# Mutating a minibinder against AF_1993

The starting design is a 93-residue minibinder that lays one strand and one helix against AF_1993, an uncharacterized protein from Archaeoglobus fulgidus. All structures and binding changes described here are computed, not measured.

Target sequence: NYYYEANYDKELVAYDEGVFNDRVHFTSELLGPGTYRIIAGGTGIVEDIEIIDRSGNVVAKHEDTTNLLYGSSNSFVVRVNYAPPNPGEEYEATIEIYRYVEK

Starting binder sequence: SKVRITIKIEADSPEEAKKLLEEILKFALELARKLGIWVRYRIKIEDGTIEIEITVEAEDPEVAREFAKKIEQLAREIADQMGVKVEITIEVE

Predicted starting complex, target first:
Amino acid sequence: NYYYEANYDKELVAYDEGVFNDRVHFTSELLGPGTYRIIAGGTGIVEDIEIIDRSGNVVAKHEDTTNLLYGSSNSFVVRVNYAPPNPGEEYEATIEIYRYVEK
Amino acid sequence: SKVRITIKIEADSPEEAKKLLEEILKFALELARKLGIWVRYRIKIEDGTIEIEITVEAEDPEVAREFAKKIEQLAREIADQMGVKVEITIEVE
Repeated sequence: NYYYEANYDKELVAYDEGVFNDRVHFTSELLGPGTYRIIAGGTGIVEDIEIIDRSGNVVAKHEDTTNLLYGSSNSFVVRVNYAPPNPGEEYEATIEIYRYVEK
Repeated sequence: SKVRITIKIEADSPEEAKKLLEEILKFALELARKLGIWVRYRIKIEDGTIEIEITVEAEDPEVAREFAKKIEQLAREIADQMGVKVEITIEVE
């Protein structure tokens, strides 16, 4: 991942954080074509990172990472699903989305 | 119609792997624009290997299949020129 970062600038295009005690999701604004880094974090469980088309259909679901490097030739929405580590337990949820741009 | 192309790049240097990745993506995005099709991709970078998973959606199955074939051909041509090893899998859904 180091080499990919060394040749591109990153623009932060979405950031949010909050404290919750139930299942919640974060949904981005419509993102334009491009390559993005999506980082979901906090003290809760990140269940998945979903890619959603302009019609609202889930077209991809990533359950194997909280740091996703993903791109598209068209516009799309990112949704991240979070859960408490234990039922009712308070947790933090964070999301950062960067767009890669050529220097 | 949905086709998934997985390209695993194994190169002696991370710079070579990244260069091949960038050539593949540039071509795929240009071709997608010409054909009016939606292309999505996920990139995984682990221990000196780069894997790109390209998903193409097209109404006409032959367009999706032709896209996949052209990407495979390009990837193999550039990999050969660079002396880089690639493994390519194409899955049709």

The binder's second strand pairs with the target through backbone hydrogen bonds, running from Val39, Tyr41 and Ile43 to target Ser73, Gly71 and Leu69, respectively. Along this strand, binder Trp38 lies against target Asp53, Val59 and Asn74, and binder Arg42 forms a salt bridge with target Asp64. On the binder's first helix, Pro14, Lys18 and Glu22 meet a patch formed by target Tyr3, Asn7 and Tyr8.

Each design is compared with the reference, the best design up to that point. Residues belong to the binder unless labelled as the target's.

## Design 1: W38T/T55F/E57I

Threonine replaces Trp38, which hydrogen-bonds to target Ser72 besides its packing. Thr55 and Glu57, third-strand residues without steady target contact, become phenylalanine and isoleucine. The design scores level with the start, which remains the reference.

Thr38 touches and hydrogen-bonds to target Asn74, while Arg40 loses its hydrogen bonds to target Val59 and Tyr70. The broad tryptophan ring appears dispensable in this combination.

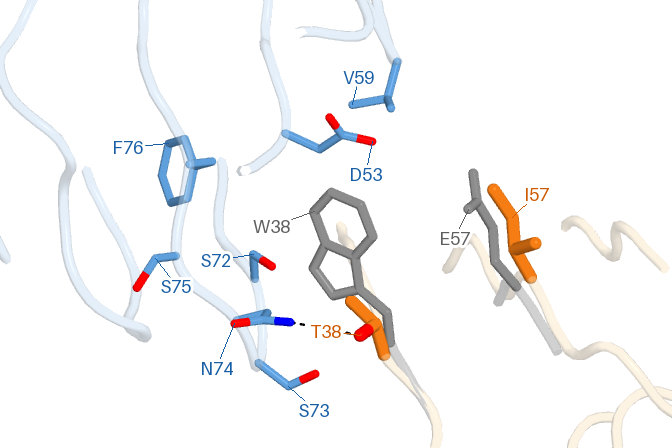
W38T and E57I are shown with target Asp53, Val59 and Ser72 to Phe76, with old side chains gray, new ones orange and target residues blue. Here and below, any dashes link polar atoms that lie close in one sampled model; the text follows the consensus of the predictions, so the two can differ.

## Design 2: E22R/W38T/T55F

The same mutations at Trp38 and Thr55 now accompany a charge reversal at Glu22, which hydrogen-bonds to target Tyr8. Predicted affinity is about unchanged, and the reference stays.

Arg22 only grazes target Asn7, Tyr8 and Glu102, and Thr38 scarcely reaches the target. The Glu22 hydrogen bond may contribute little, though the other mutations could mask its loss.

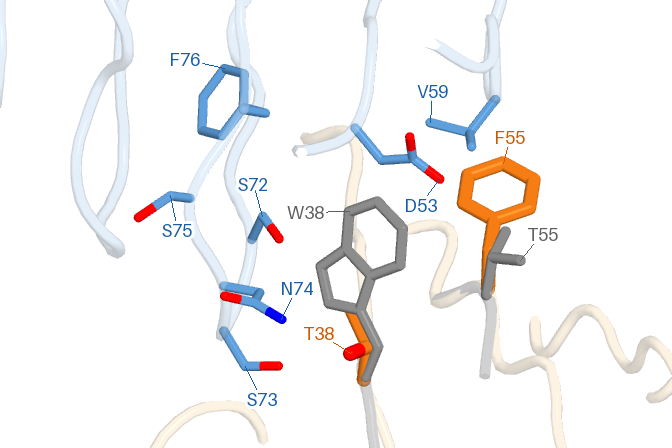
W38T and T55F appear with target Asp53, Val59 and Ser72 to Phe76.

## Design 3: W38T/I45Y/T55F

Here W38T and T55F come with tyrosine in place of Ile45, which touches target Asn1. The design scores slightly above the start and becomes the reference, carrying all three mutations.

Tyr45 reaches target Asn1, Tyr3, Tyr4 and Leu69 and hydrogen-bonds to the backbone of target Tyr4. The first helix also gains contacts with target Tyr3 and Tyr4. Fuller coverage of this aromatic patch may help, but no single mutation can be credited.

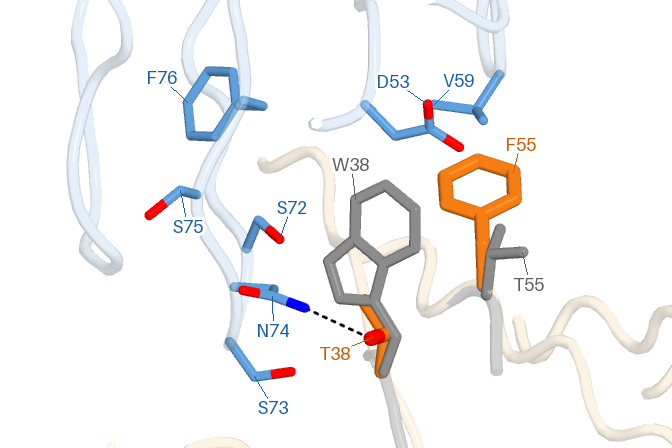
The W38T and T55F side chains are drawn with target Asp53, Val59, Ser72 and Asn74.

## Design 4: E22Q/Y45I

Glu22, the partner of target Tyr8, becomes neutral glutamine, and Tyr45, spanning target Asn1, Tyr3, Tyr4 and Leu69, reverts to isoleucine. Predicted binding holds steady, and neither mutation is kept.

Gln22 rests against target Tyr3, and Ile45 touches only target Asn1. Losing the tyrosine's contacts at no evident cost suggests that they matter less than they appear to.

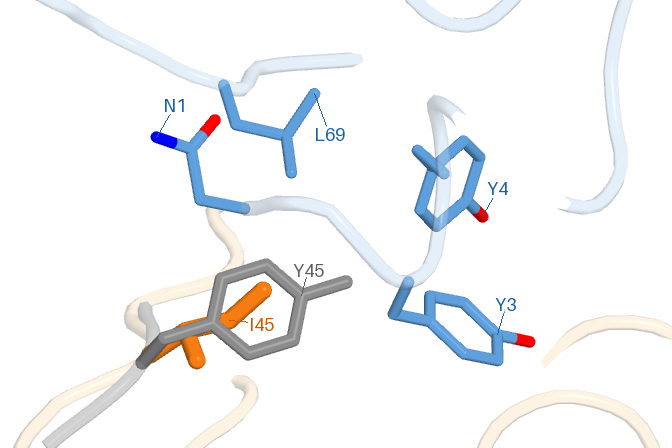
Y45I is shown beside target Asn1, Tyr3, Tyr4 and Leu69.

## Design 5: Y45I/E53W

Tyr45 again gives up its place on the aromatic patch to isoleucine, while Glu53, which lacks a steady target partner, becomes tryptophan. The result scores on a par with the reference, which stands.

Ile45 now touches target Asn1, Tyr3 and Tyr4, and Trp53 stays off the interface. A smaller hydrophobic side chain seems sufficient at position 45.

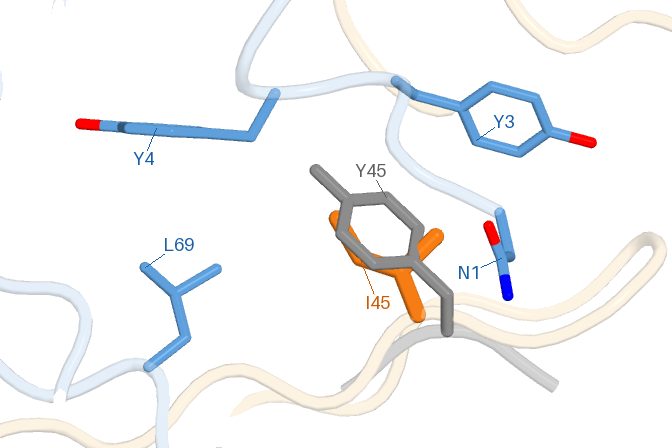
Target Asn1, Tyr3, Tyr4 and Leu69 are drawn around Y45I.

## Design 6: R33Q/Y45I

The same reversion of Tyr45 is paired with glutamine at Arg33, a first-helix residue with no lasting target contact. Predicted affinity rises slightly, so the reference now carries R33Q/W38T/T55F relative to the start.

Ile45 touches only target Asn1, and Gln33 finds no partner, so the contacts do not explain the gain. The neutral results for Y45I in other pairings point tentatively to an indirect effect of R33Q.

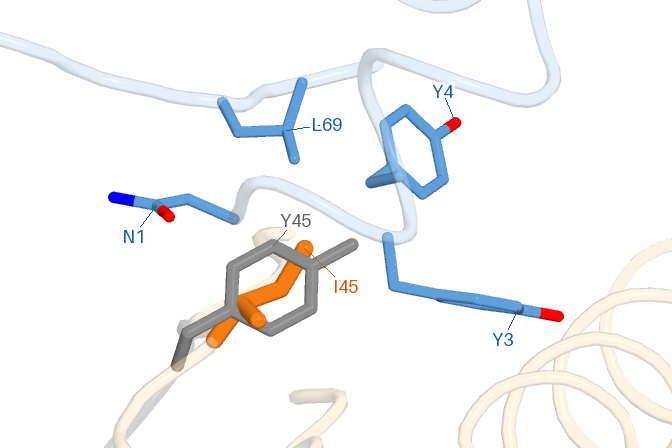
This view of Y45I includes target Asn1, Tyr3, Tyr4 and Leu69.

## Design 7: L21M/Q33R

Leu21, which rests on target Tyr4, becomes methionine, and the noncontacting Gln33 returns to arginine. The pair is predicted to impair binding slightly and is dropped.

Met21 keeps the contact with target Tyr4, and Arg33 makes none. Methionine's greater flexibility or the restored positive charge could be responsible, but the two cannot be separated here.

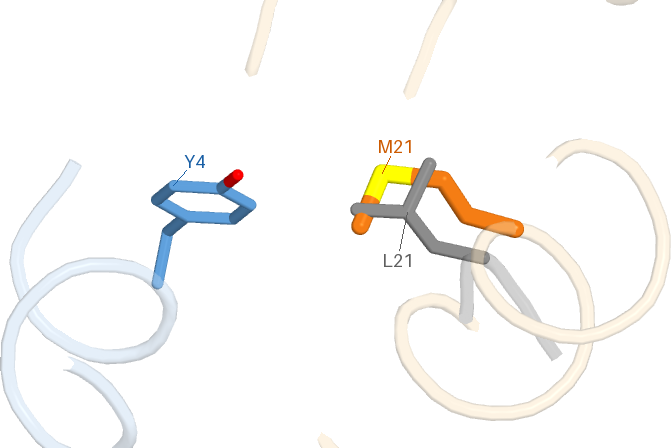
L21M is shown with target Tyr4.

## Design 8: I50F

Ile50, on the third strand, touches target Tyr3 in the reference and becomes phenylalanine. The design scores about the same and is not retained.

Phe50 makes no steady target contact. Glu15 picks up target Tyr3, while Leu21 loses target Tyr4 and Ile45 loses target Asn1. These peripheral contacts seem to shift with little consequence.

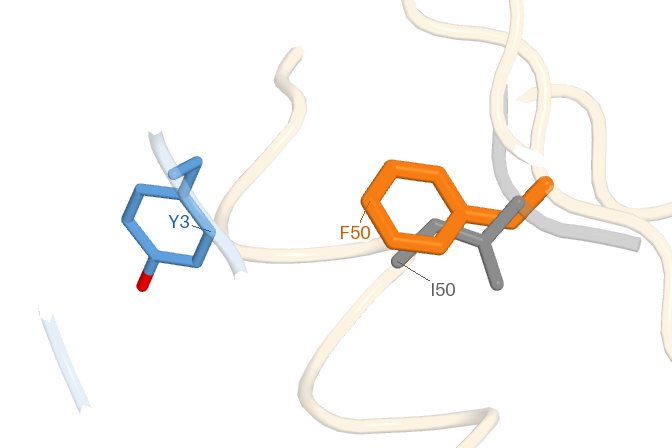
I50F is drawn alongside target Tyr3.

## Design 9: K18F/T38I/V39I

Phenylalanine replaces Lys18, which lies against target Tyr3 and Asn7. Isoleucine replaces both Thr38, hydrogen-bonded to target Asn74, and Val39, whose backbone pairs with target Ser73. Predicted affinity rises, and all three mutations enter the reference.

Phe18 contacts target Tyr3, Tyr4, Asn7 and Tyr8, and an aromatic ring plausibly suits these tyrosines better than a flexible, charged lysine. Ile38 packs against target Asn74 without the hydrogen bond, Ile39 preserves the pairing, and Tyr41 gains a hydrogen bond to the backbone of target Gly34. Phe18 offers the most visible explanation, but the strand-favoring isoleucines may share in the gain.

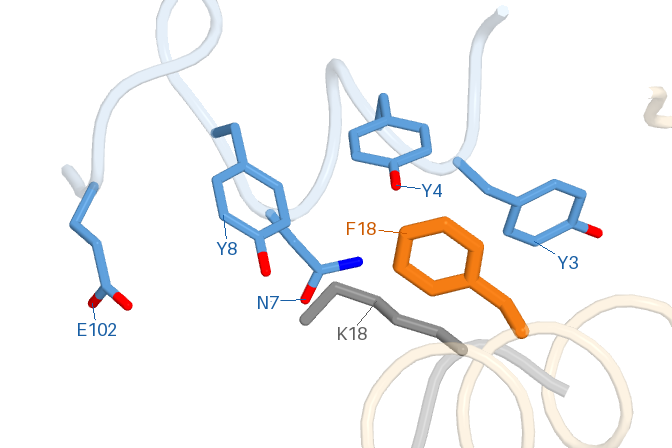
K18F appears with target Tyr3, Tyr4, Asn7, Tyr8 and Glu102.

## Design 10: K26R

Lys26, on the first helix and without a steady target contact, becomes arginine. Predicted binding barely moves, leaving the reference in place.

Arg26 also stays clear of the target, as seems consistent with a neutral result for a swap that preserves charge. New contacts between Glu15 and target Tyr2 bring no evident benefit.

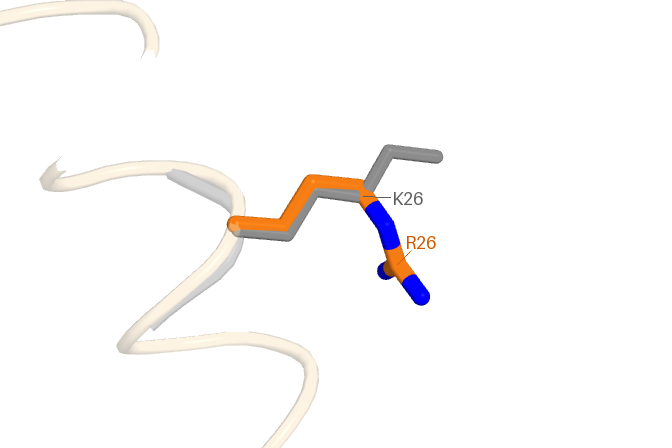
K26R is shown with no target residue near enough to draw.

## Design 11: K19R/I38F

Lys19, a first-helix residue off the interface, becomes arginine, and Ile38, against target Asn74, becomes phenylalanine. This design scores alongside the reference and does not replace it.

Phe38 still touches only target Asn74, so its extra bulk apparently adds little. Arg40 and Arg42 gain contacts with target Tyr70, while Tyr41 loses its bond to target Gly34.

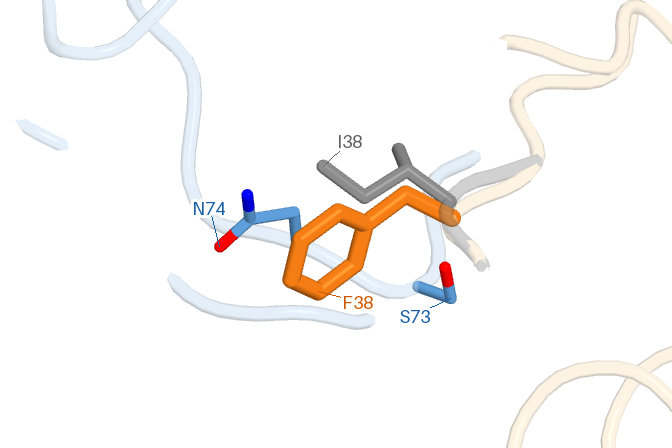
I38F is shown next to target Ser73 and Asn74.

## Design 12: K26R/I38F

Phenylalanine again takes the place of Ile38 beside target Asn74, now with arginine at the noncontacting Lys26. There is no appreciable change in predicted affinity, and the reference holds.

The contacts shift just as in Design 11. Because K26R alone is neutral, isoleucine and phenylalanine look interchangeable at position 38.

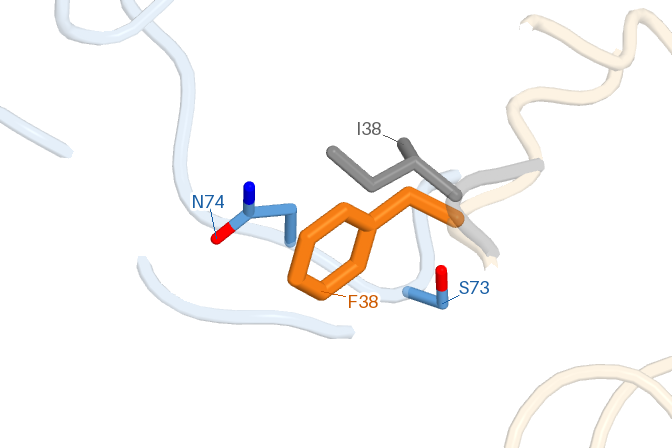
Target Ser73 and Asn74 accompany I38F in this view.

## Design 13: F18K/Q33R/I38T

Phe18, which covers target Tyr3, Tyr4, Asn7 and Tyr8, returns to lysine. The noncontacting Gln33 becomes arginine, and Ile38, on target Asn74, becomes threonine. The design scores below the reference and is discarded.

Lys18 retains only target Asn7 and Tyr8, and Thr38 merely brushes the target. Lost aromatic packing is a likely cause, although the other reversions may contribute. Ile39 is still present and does not sustain the predicted gain in this setting.

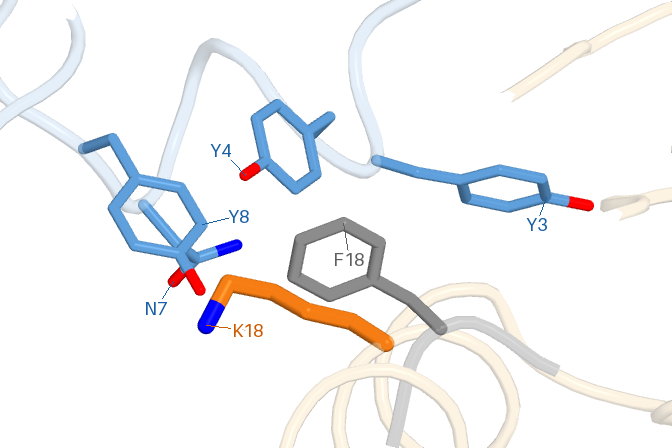
F18K is drawn with target Tyr3, Tyr4, Asn7 and Tyr8.

## Design 14: I50F/F55W/K70R

Ile50 and Phe55 on the third strand become phenylalanine and tryptophan, and Lys70 on the second helix becomes arginine. None of the old residues steadily contacts the target in this reference. Predicted binding is essentially the same, and the mutations are not kept.

Phe50 reaches target Tyr3 and Trp55 skims target His62, while Phe18 loses target Tyr8. The gains and losses may offset each other.

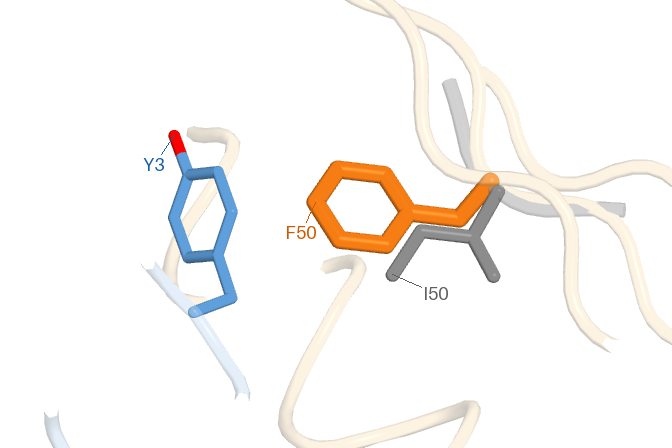
I50F is shown with target Tyr3.

## The resulting design: K18F/R33Q/W38I/V39I/T55F

Design 9 is the best overall. It scores far above the start, and its interface is predicted with confidence.

Final binder sequence: SKVRITIKIEADSPEEAFKLLEEILKFALELAQKLGIIIRYRIKIEDGTIEIEIFVEAEDPEVAREFAKKIEQLAREIADQMGVKVEITIEVE

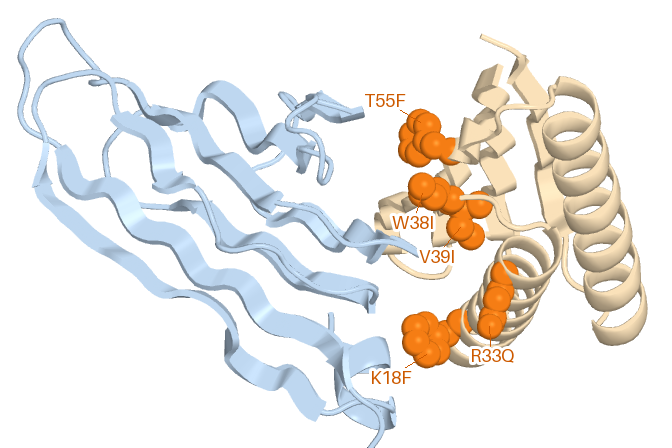
The whole complex shows the target in pale blue, the binder in pale orange and side chains that differ from the start as orange spheres.

## What the target wants from a binder

The predictions favor a strand whose positions 39, 41 and 43 pair with target Ser73, Gly71 and Leu69. In the best design, Tyr41 hydrogen-bonds to target Gly34 and Thr35, Arg40 lies on target Val59 and Tyr70, and the positive Arg42 and Lys44 form salt bridges with target Asp64. Positions 40 to 44 are never mutated, so their importance is inferred from structure alone.

The predictions also favor hydrophobic cover for the target's tyrosine patch, with an aromatic ring at position 18 supported by Pro14, Ile43 and Ile45. Position 38 accepts isoleucine or phenylalanine, and position 45 seems to need nothing larger than isoleucine.

The combinations to avoid are L21M/Q33R and F18K/Q33R/I38T. Both restore Arg33, which makes glutamine the safer choice there, though its effect is never isolated. Designs with lysine-to-arginine swaps away from the interface, or further aromatic bulk on the third strand, show no predicted gain.